The surface covered by the binder in this example was a mostly helical face, a mixture of acidic, amide and nonpolar side chains. It belonged to a ribbon-helix-helix domain protein from Eubacteriales, the antitoxin component of a toxin-antitoxin system. All structures and changes in binding described here were computed, not measured.

The target had this sequence: MVKDAYDMFFKNISMQFHDDSLVNALVEDAEELAKYGEKRVALENFLENVLANEVTISKEAVTLAEKAFSDAPNDYDIEIINELKKTDVT

The binder, a nanobody numbered sequentially along its chain, began as: QVQLVESGGGLVQAGGSLRLSCAASGRTFTVNRYGWFRQAPGKEREFVAVVSVVFGRTDYAHSVKGRFTISRDNAKNTVYLQMNSLKPEDTAVYYCAVGAFRYDPYEFDYWGQGTQVTVSS

Predicted starting complex, target first:
Amino acid sequence: MVKDAYDMFFKNISMQFHDDSLVNALVEDAEELAKYGEKRVALENFLENVLANEVTISKEAVTLAEKAFSDAPNDYDIEIINELKKTDVT
Amino acid sequence: QVQLVESGGGLVQAGGSLRLSCAASGRTFTVNRYGWFRQAPGKEREFVAVVSVVFGRTDYAHSVKGRFTISRDNAKNTVYLQMNSLKPEDTAVYYCAVGAFRYDPYEFDYWGQGTQVTVSS
């Protein structure tokens, strides 16, 4: 996983959703998963929950997430990114 | 952090139908998939069905394909298992499960207490 893109992604989320209690809870869950070096799992979980709860993240955040996954191709992560790109088109 | 309560089990004759329900509560915004498993006496717990929250994709055990249907009501945080054409070999305790973490798509994090389904010949 591209670590710099991962860090920039969550910085972007933190700035956009500073006072959002649902997103903050999702970030806390991701931080717990990443604590043991499972950053790919943490990002996957976060993005799944974003989609499931219909949270709209910025186009920049979607690009950062895509870059974070780019070092190891995974069909599931590609599907997540493609779905996020659809919800950004408004 | 997620509590699950199954209902709808009971005694039914072979060829009959039952609909199981599973109500989720707690941190349900973290749930990304719902599943049904079953365990017959003296056997290991086996996968029955799964549905994803985001993509709505389903998968079934071969033994139940075409007879069982998993579905979900997102507004109620409830998942269902419609069981048709029931056979005596479907007799088991049925468990609802949810996944909140993506380590393994068939690994589930929270489980209900189970509901008994008995199919008589």

Each step applied several swaps to the baseline, the best design up to that point. The first baseline was the starting nanobody, which could not be placed reliably on the target.

Step 1, R27N+V54M+R57H+A100G, was predicted to be deleterious. It removed an arginine from each of the binding loops CDR1 and CDR2, lengthened a nonpolar side chain and added a flexible glycine to CDR3. Losing positive charge may be unhelpful against an acidic protein, but neither design had a dependable pose in which to check this.

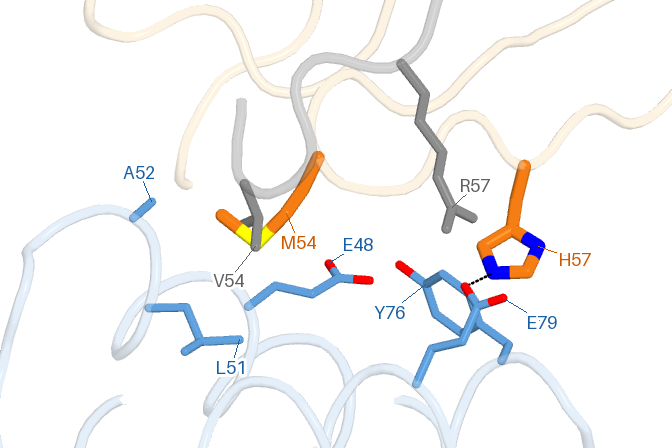
Binder swaps V54M+R57H are shown with target Glu48, Leu51 and Glu79, with old side chains gray, new ones orange and target residues blue. In every panel, a dashed line is a polar contact in that particular model; some don't hold up in repeat predictions, and the text doesn't count them.

In step 2, F29W+V54R+F55K+F101S, the modelled interaction got weaker. The binder gained a larger ring at position 29 and traded three nonpolar side chains for charged or polar ones. Its placement stayed uncertain, so extra positive charge was not sufficient in this combination.

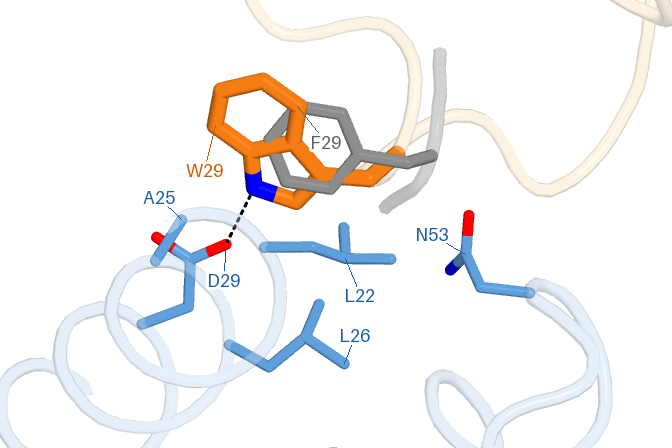
Binder swap F29W is shown with target Leu22, Ala25, Leu26 and Asn53.

Step 3, R27K+F29E+V53F, was inferior by the score. An acid replaced an aromatic ring in CDR1, the nearby arginine became lysine, and CDR2 gained bulk. The acidic target might repel the glutamate, although there were no trustworthy contacts to confirm it.

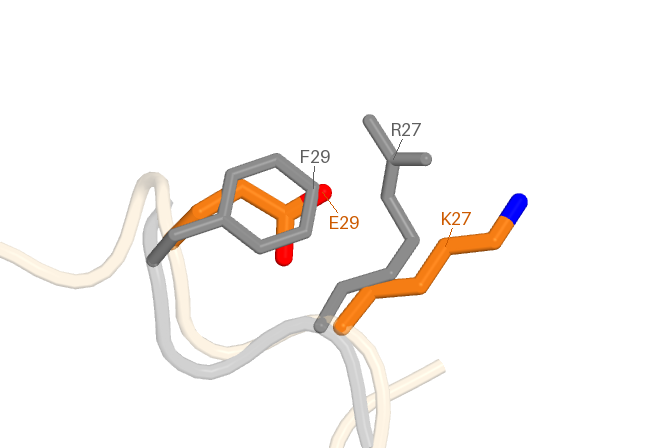
Swaps R27K+F29E appear with the old binder laid onto the new pose and no target residue near enough to draw.

With F29W+V31S+R57N+R102I, step 4 weakened the modelled interaction. Two binder arginines became neutral, while CDR1 received a tryptophan and a small polar serine. Again no reliable pose emerged to explain the result.

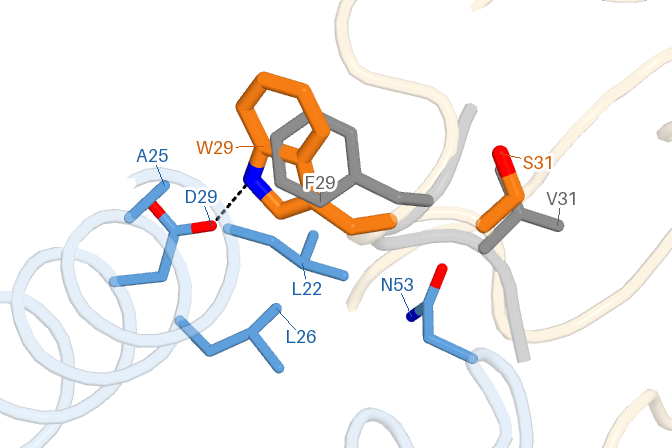
Binder swaps F29W+V31S are drawn with target Leu22, Leu26, Asp29 and Asn53.

Step 5 introduced V54L+F101S+R102I and was predicted to be deleterious. Beside a conservative change in CDR2, it stripped a ring and a charge from neighbouring CDR3 positions. With the binding geometry unresolved, the cost could not be traced to any contact.

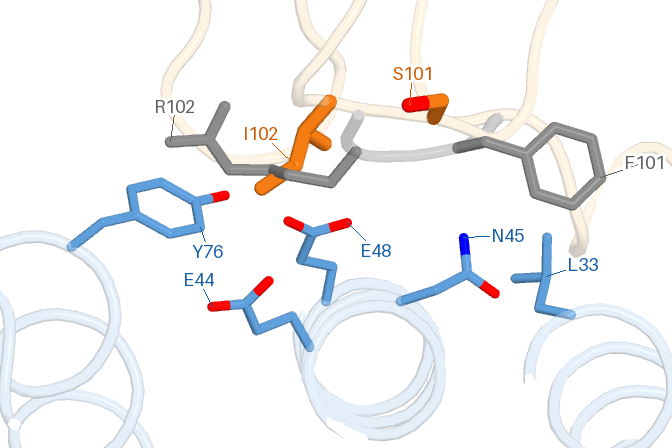
Binder swaps F101S+R102I are shown with target Leu33, Glu44, Asn45 and Tyr76.

The step 6 variant, R27W+T30S+N32Y+V53L, scored as inferior. Two new aromatic side chains in CDR1 and two conservative swaps did not settle the nanobody on a site. The starting sequence remained the baseline.

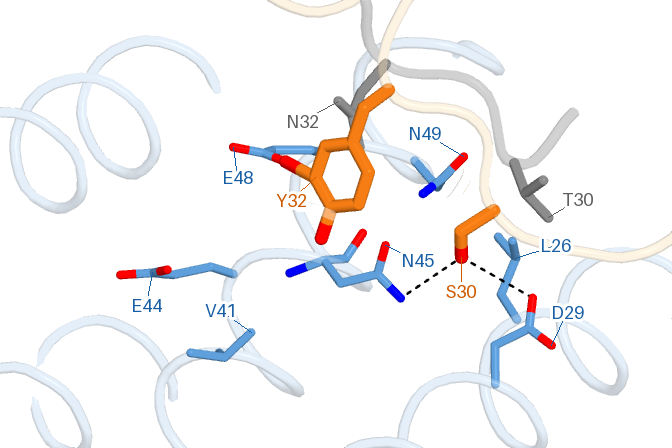
Binder swaps T30S+N32Y appear with target Asp29, Asn45, Glu48 and Asn49.

In step 7, N32L+S52G+Y103R, the modelled interaction got much stronger. The nanobody now took up a well-defined position, with its Leu32 in CDR1 resting against target Glu48 and Asn49. Leucine can pack on the carbon portions of such polar side chains. Binder Gly52 and Arg103 made no persistent target contact, although they may have altered loop shape or long-range attraction. The three contributions could not be separated, and all three swaps entered the baseline.

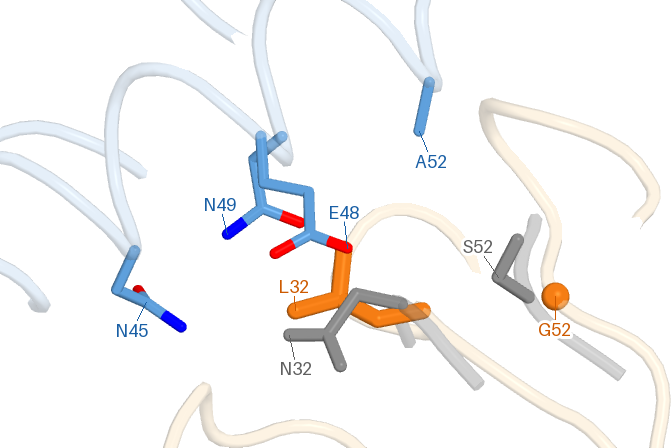
Binder swaps N32L+S52G are shown with target Asn45, Glu48, Asn49 and Ala52.

Step 8, L32H+R57D+A100L+P105S, was predicted to be strongly deleterious. In the baseline, binder Arg57 formed a salt bridge with target Glu79, and binder Ala100 made a backbone hydrogen bond to target Asn45; binder Pro105 had no steady partner. The variant could no longer be placed reliably. An aspartate facing a glutamate was a plausible cause, as was a polar histidine replacing the packed leucine.

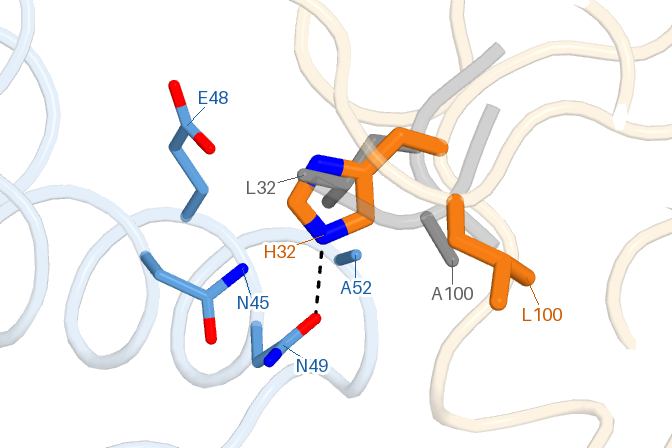
Binder swaps L32H+A100L are drawn with target Asn45, Glu48 and Asn49.

T30S+L32N+V54L+D104G made step 9 inferior by the score. Binder Asn32 only grazed target Asn45 and Glu48. Binder Leu54 kept target Glu48 and Leu51 but missed Ala52, which also lost its contact with binder Val53. The swaps at positions 30 and 104 changed little locally. New packing of binder Phe55 on target Tyr76, and of binder Phe101 on target Asp29, apparently did not compensate. The pose survived, however, so leucine at position 32 was not essential to it in this variant.

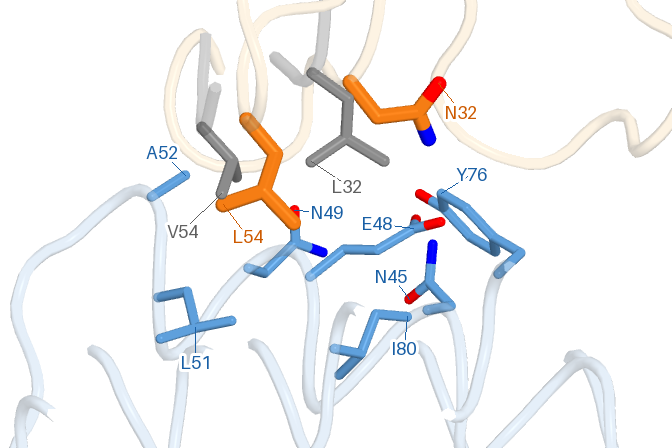
Binder swaps L32N+V54L are shown with target Glu48, Asn49, Leu51 and Ala52.

After F29D+F55I+A100S+R102K in step 10, the modelled interaction was much weaker. Binder Phe29 had lain against target Leu22, Ala25 and Leu26, and binder Phe55 against target Glu79 and Glu83. Binder Arg102 had paired with target Glu44 while touching Asn45 and Tyr76, close to the backbone bond from binder Ala100. No dependable pose remained. Putting aspartate on a nonpolar patch was probably costly, since a buried charge must shed water, but the other swaps may have shared the blame.

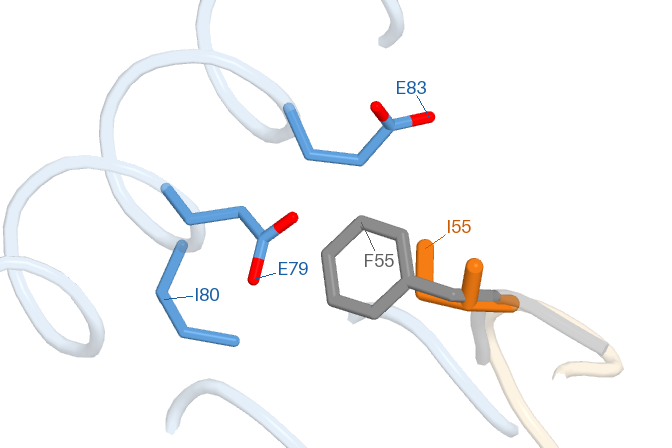
Binder swap F55I appears with target Glu79, Ile80 and Glu83, with the variant laid onto the earlier design's pose.

Step 11, V54I+F101R+R102D, was far inferior by the score. Binder Ile54 preserved valine's contacts with target Glu48, Leu51 and Ala52, which pointed to CDR3 as the likelier problem. There, Arg101 only brushed target Leu33, on which phenylalanine had packed, and Asn45. Binder Asp102 lost the salt bridge to target Glu44 and kept just a glancing contact with Asn45.

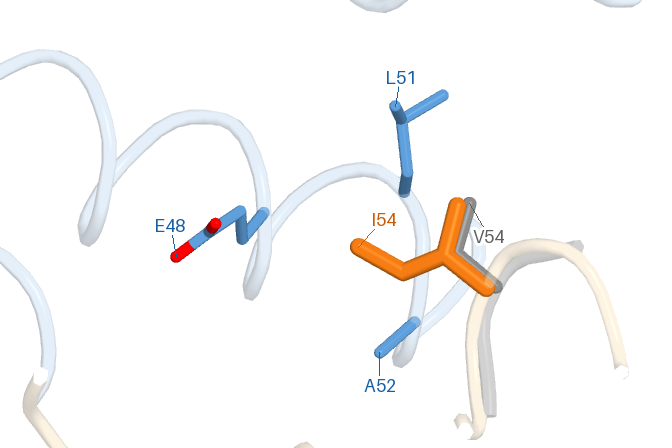
Binder swap V54I is shown with target Glu48, Leu51 and Ala52.

Step 12, F29Y+V54I+G99A, was predicted to be beneficial. Binder Tyr29 kept an aromatic ring on target Leu22, Ala25 and Leu26, along with a backbone hydrogen bond to Asn53. Binder Ile54 offered the same partners a slightly larger nonpolar side chain. Binder Ala99 had no lasting target contact but may have stiffened CDR3, where Arg103 gained a salt bridge to target Glu44 as Arg102 withdrew from target Glu44 and Tyr76. No single swap could be credited, and the set was carried forward.

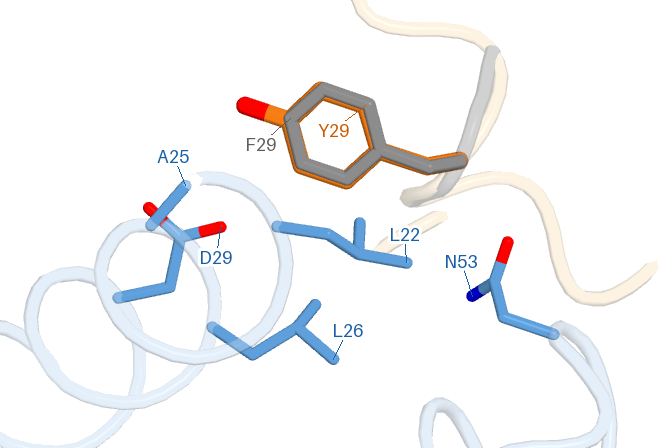
Binder swap F29Y is drawn with target Leu22, Ala25, Leu26 and Asn53.

In step 13, Y29F+I54M+R57S+F101W greatly weakened the modelled interaction. The pose became uncertain. Serine at binder position 57 could not replace the salt bridge to target Glu79, and flexible methionine might have fitted less well than branched isoleucine. Tryptophan also enlarged a ring that had been lying against target Asp29 and Leu33. Phenylalanine at binder position 29 was a less likely culprit, having been compatible with the pose before.

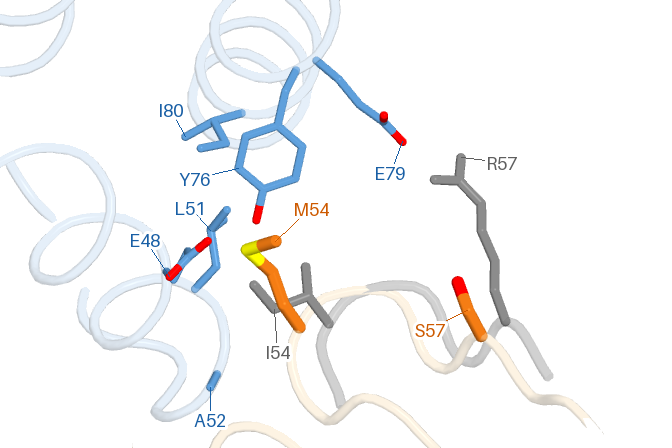
Binder swaps I54M+R57S appear with target Glu48, Leu51, Ala52 and Glu79.

The step 14 combination, V31I+F101R+R102D, was predicted to be highly deleterious. Of the three binder residues replaced, only Phe101 had held steady contacts, with target Asp29 and Leu33. Losing that ring may have unsettled CDR3, but the variant had no reliable placement from which to judge.

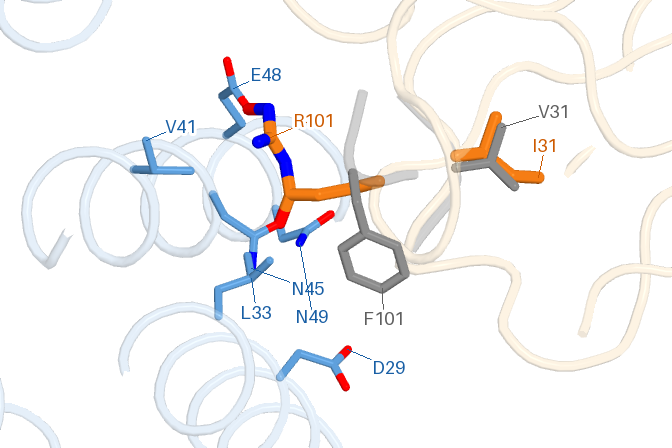
Binder swaps V31I+F101R are shown with target Asp29, Leu33, Asn45 and Glu48.

Step 15, I54V+R57K+R103Y, scored as greatly inferior. Binder Val54 retained the same packing partners, and Lys57 still paired with target Glu79. Binder Tyr103 lay against target Glu44 and Tyr76 but, being neutral, gave up the salt bridge. Elsewhere, binder Tyr29 lost target Leu22, and binder Ala100 lost its hydrogen bond to target Asn45. The missing charge may have loosened the wider interface, although the two conservative swaps could also have contributed.

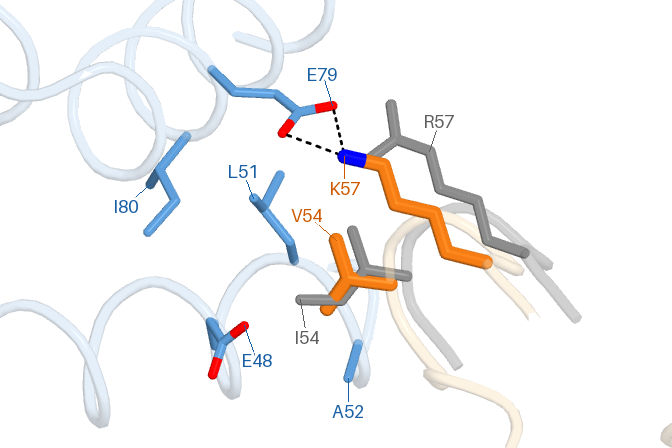
Binder swaps I54V+R57K are drawn with target Glu48, Leu51, Ala52 and Glu79.

With V31I+A100L+F101R+R102D in step 16, the modelled interaction got stronger, and all four swaps were kept. Whereas binder Phe101 had faced target Asp29 and Leu33, Arg101 formed salt bridges with target Glu44 and Glu48 and packed along Asn45 and Glu48. Binder Asp102 added a backbone hydrogen bond to target Glu48, and binder Arg103 gained packing on target Tyr76. Binder Ile31 had no steady partner.

This variant differed from that of step 14 only by A100L, so in this background leucine turned a large predicted loss into a gain. Its own contact, the same backbone bond to target Asn45 that alanine had made, did not explain why. It may have shaped CDR3 so that the adjacent arginine could reach the glutamates. The same swap had not rescued the different combination in step 8.

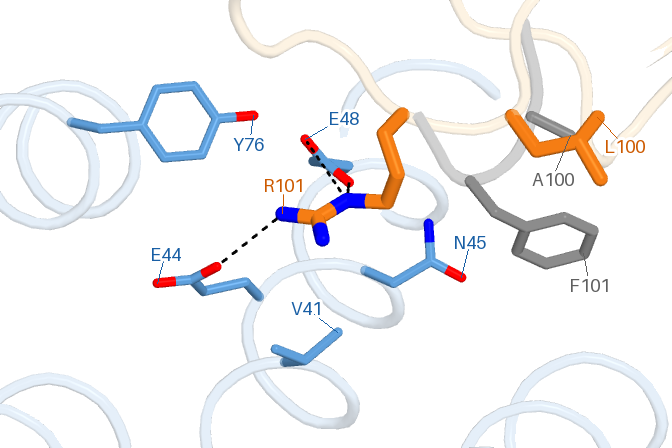
Binder swaps A100L+F101R appear with target Glu44, Asn45, Glu48 and Tyr76, with the old binder laid onto the new pose.

The step 16 design was the best overall, far superior to the start by the score and with a confidently predicted interface. It combined the swaps of steps 7, 12 and 16 in this sequence: QVQLVESGGGLVQAGGSLRLSCAASGRTYTILRYGWFRQAPGKEREFVAVVGVIFGRTDYAHSVKGRFTISRDNAKNTVYLQMNSLKPEDTAVYYCAVALRDRDPYEFDYWGQGTQVTVSS

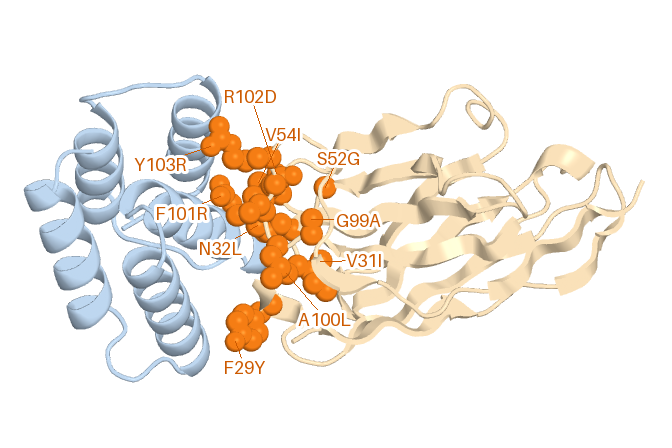
The whole final complex has the target in pale blue, the binder in pale orange and side chains that differ from the start as orange spheres.

The predictions favored a binder that met this target's acids with well-placed arginines. Binder Arg27 paired with target Asp29, Arg57 with target Glu79, Arg101 with target Glu44 and Glu48, and Arg103 with target Glu44. They also favored aromatic rings at binder position 29, over target Leu22, Ala25 and Leu26, and at position 55, against target Glu79, Ile80 and Glu83. Aliphatic side chains at binder positions 32, 53 and 54 covered the target helix around Glu48, Leu51 and Ala52, while backbone hydrogen bonds anchored binder positions 29, 100 and 102.

The predictions disfavored combinations that put an acid at binder position 29, a polar residue in place of Leu32, or anything else tried in place of Arg57 or Arg103. They favored the binder's Arg101 and Asp102 only together with Leu100, which suggested that this stretch of CDR3 was best treated as a unit.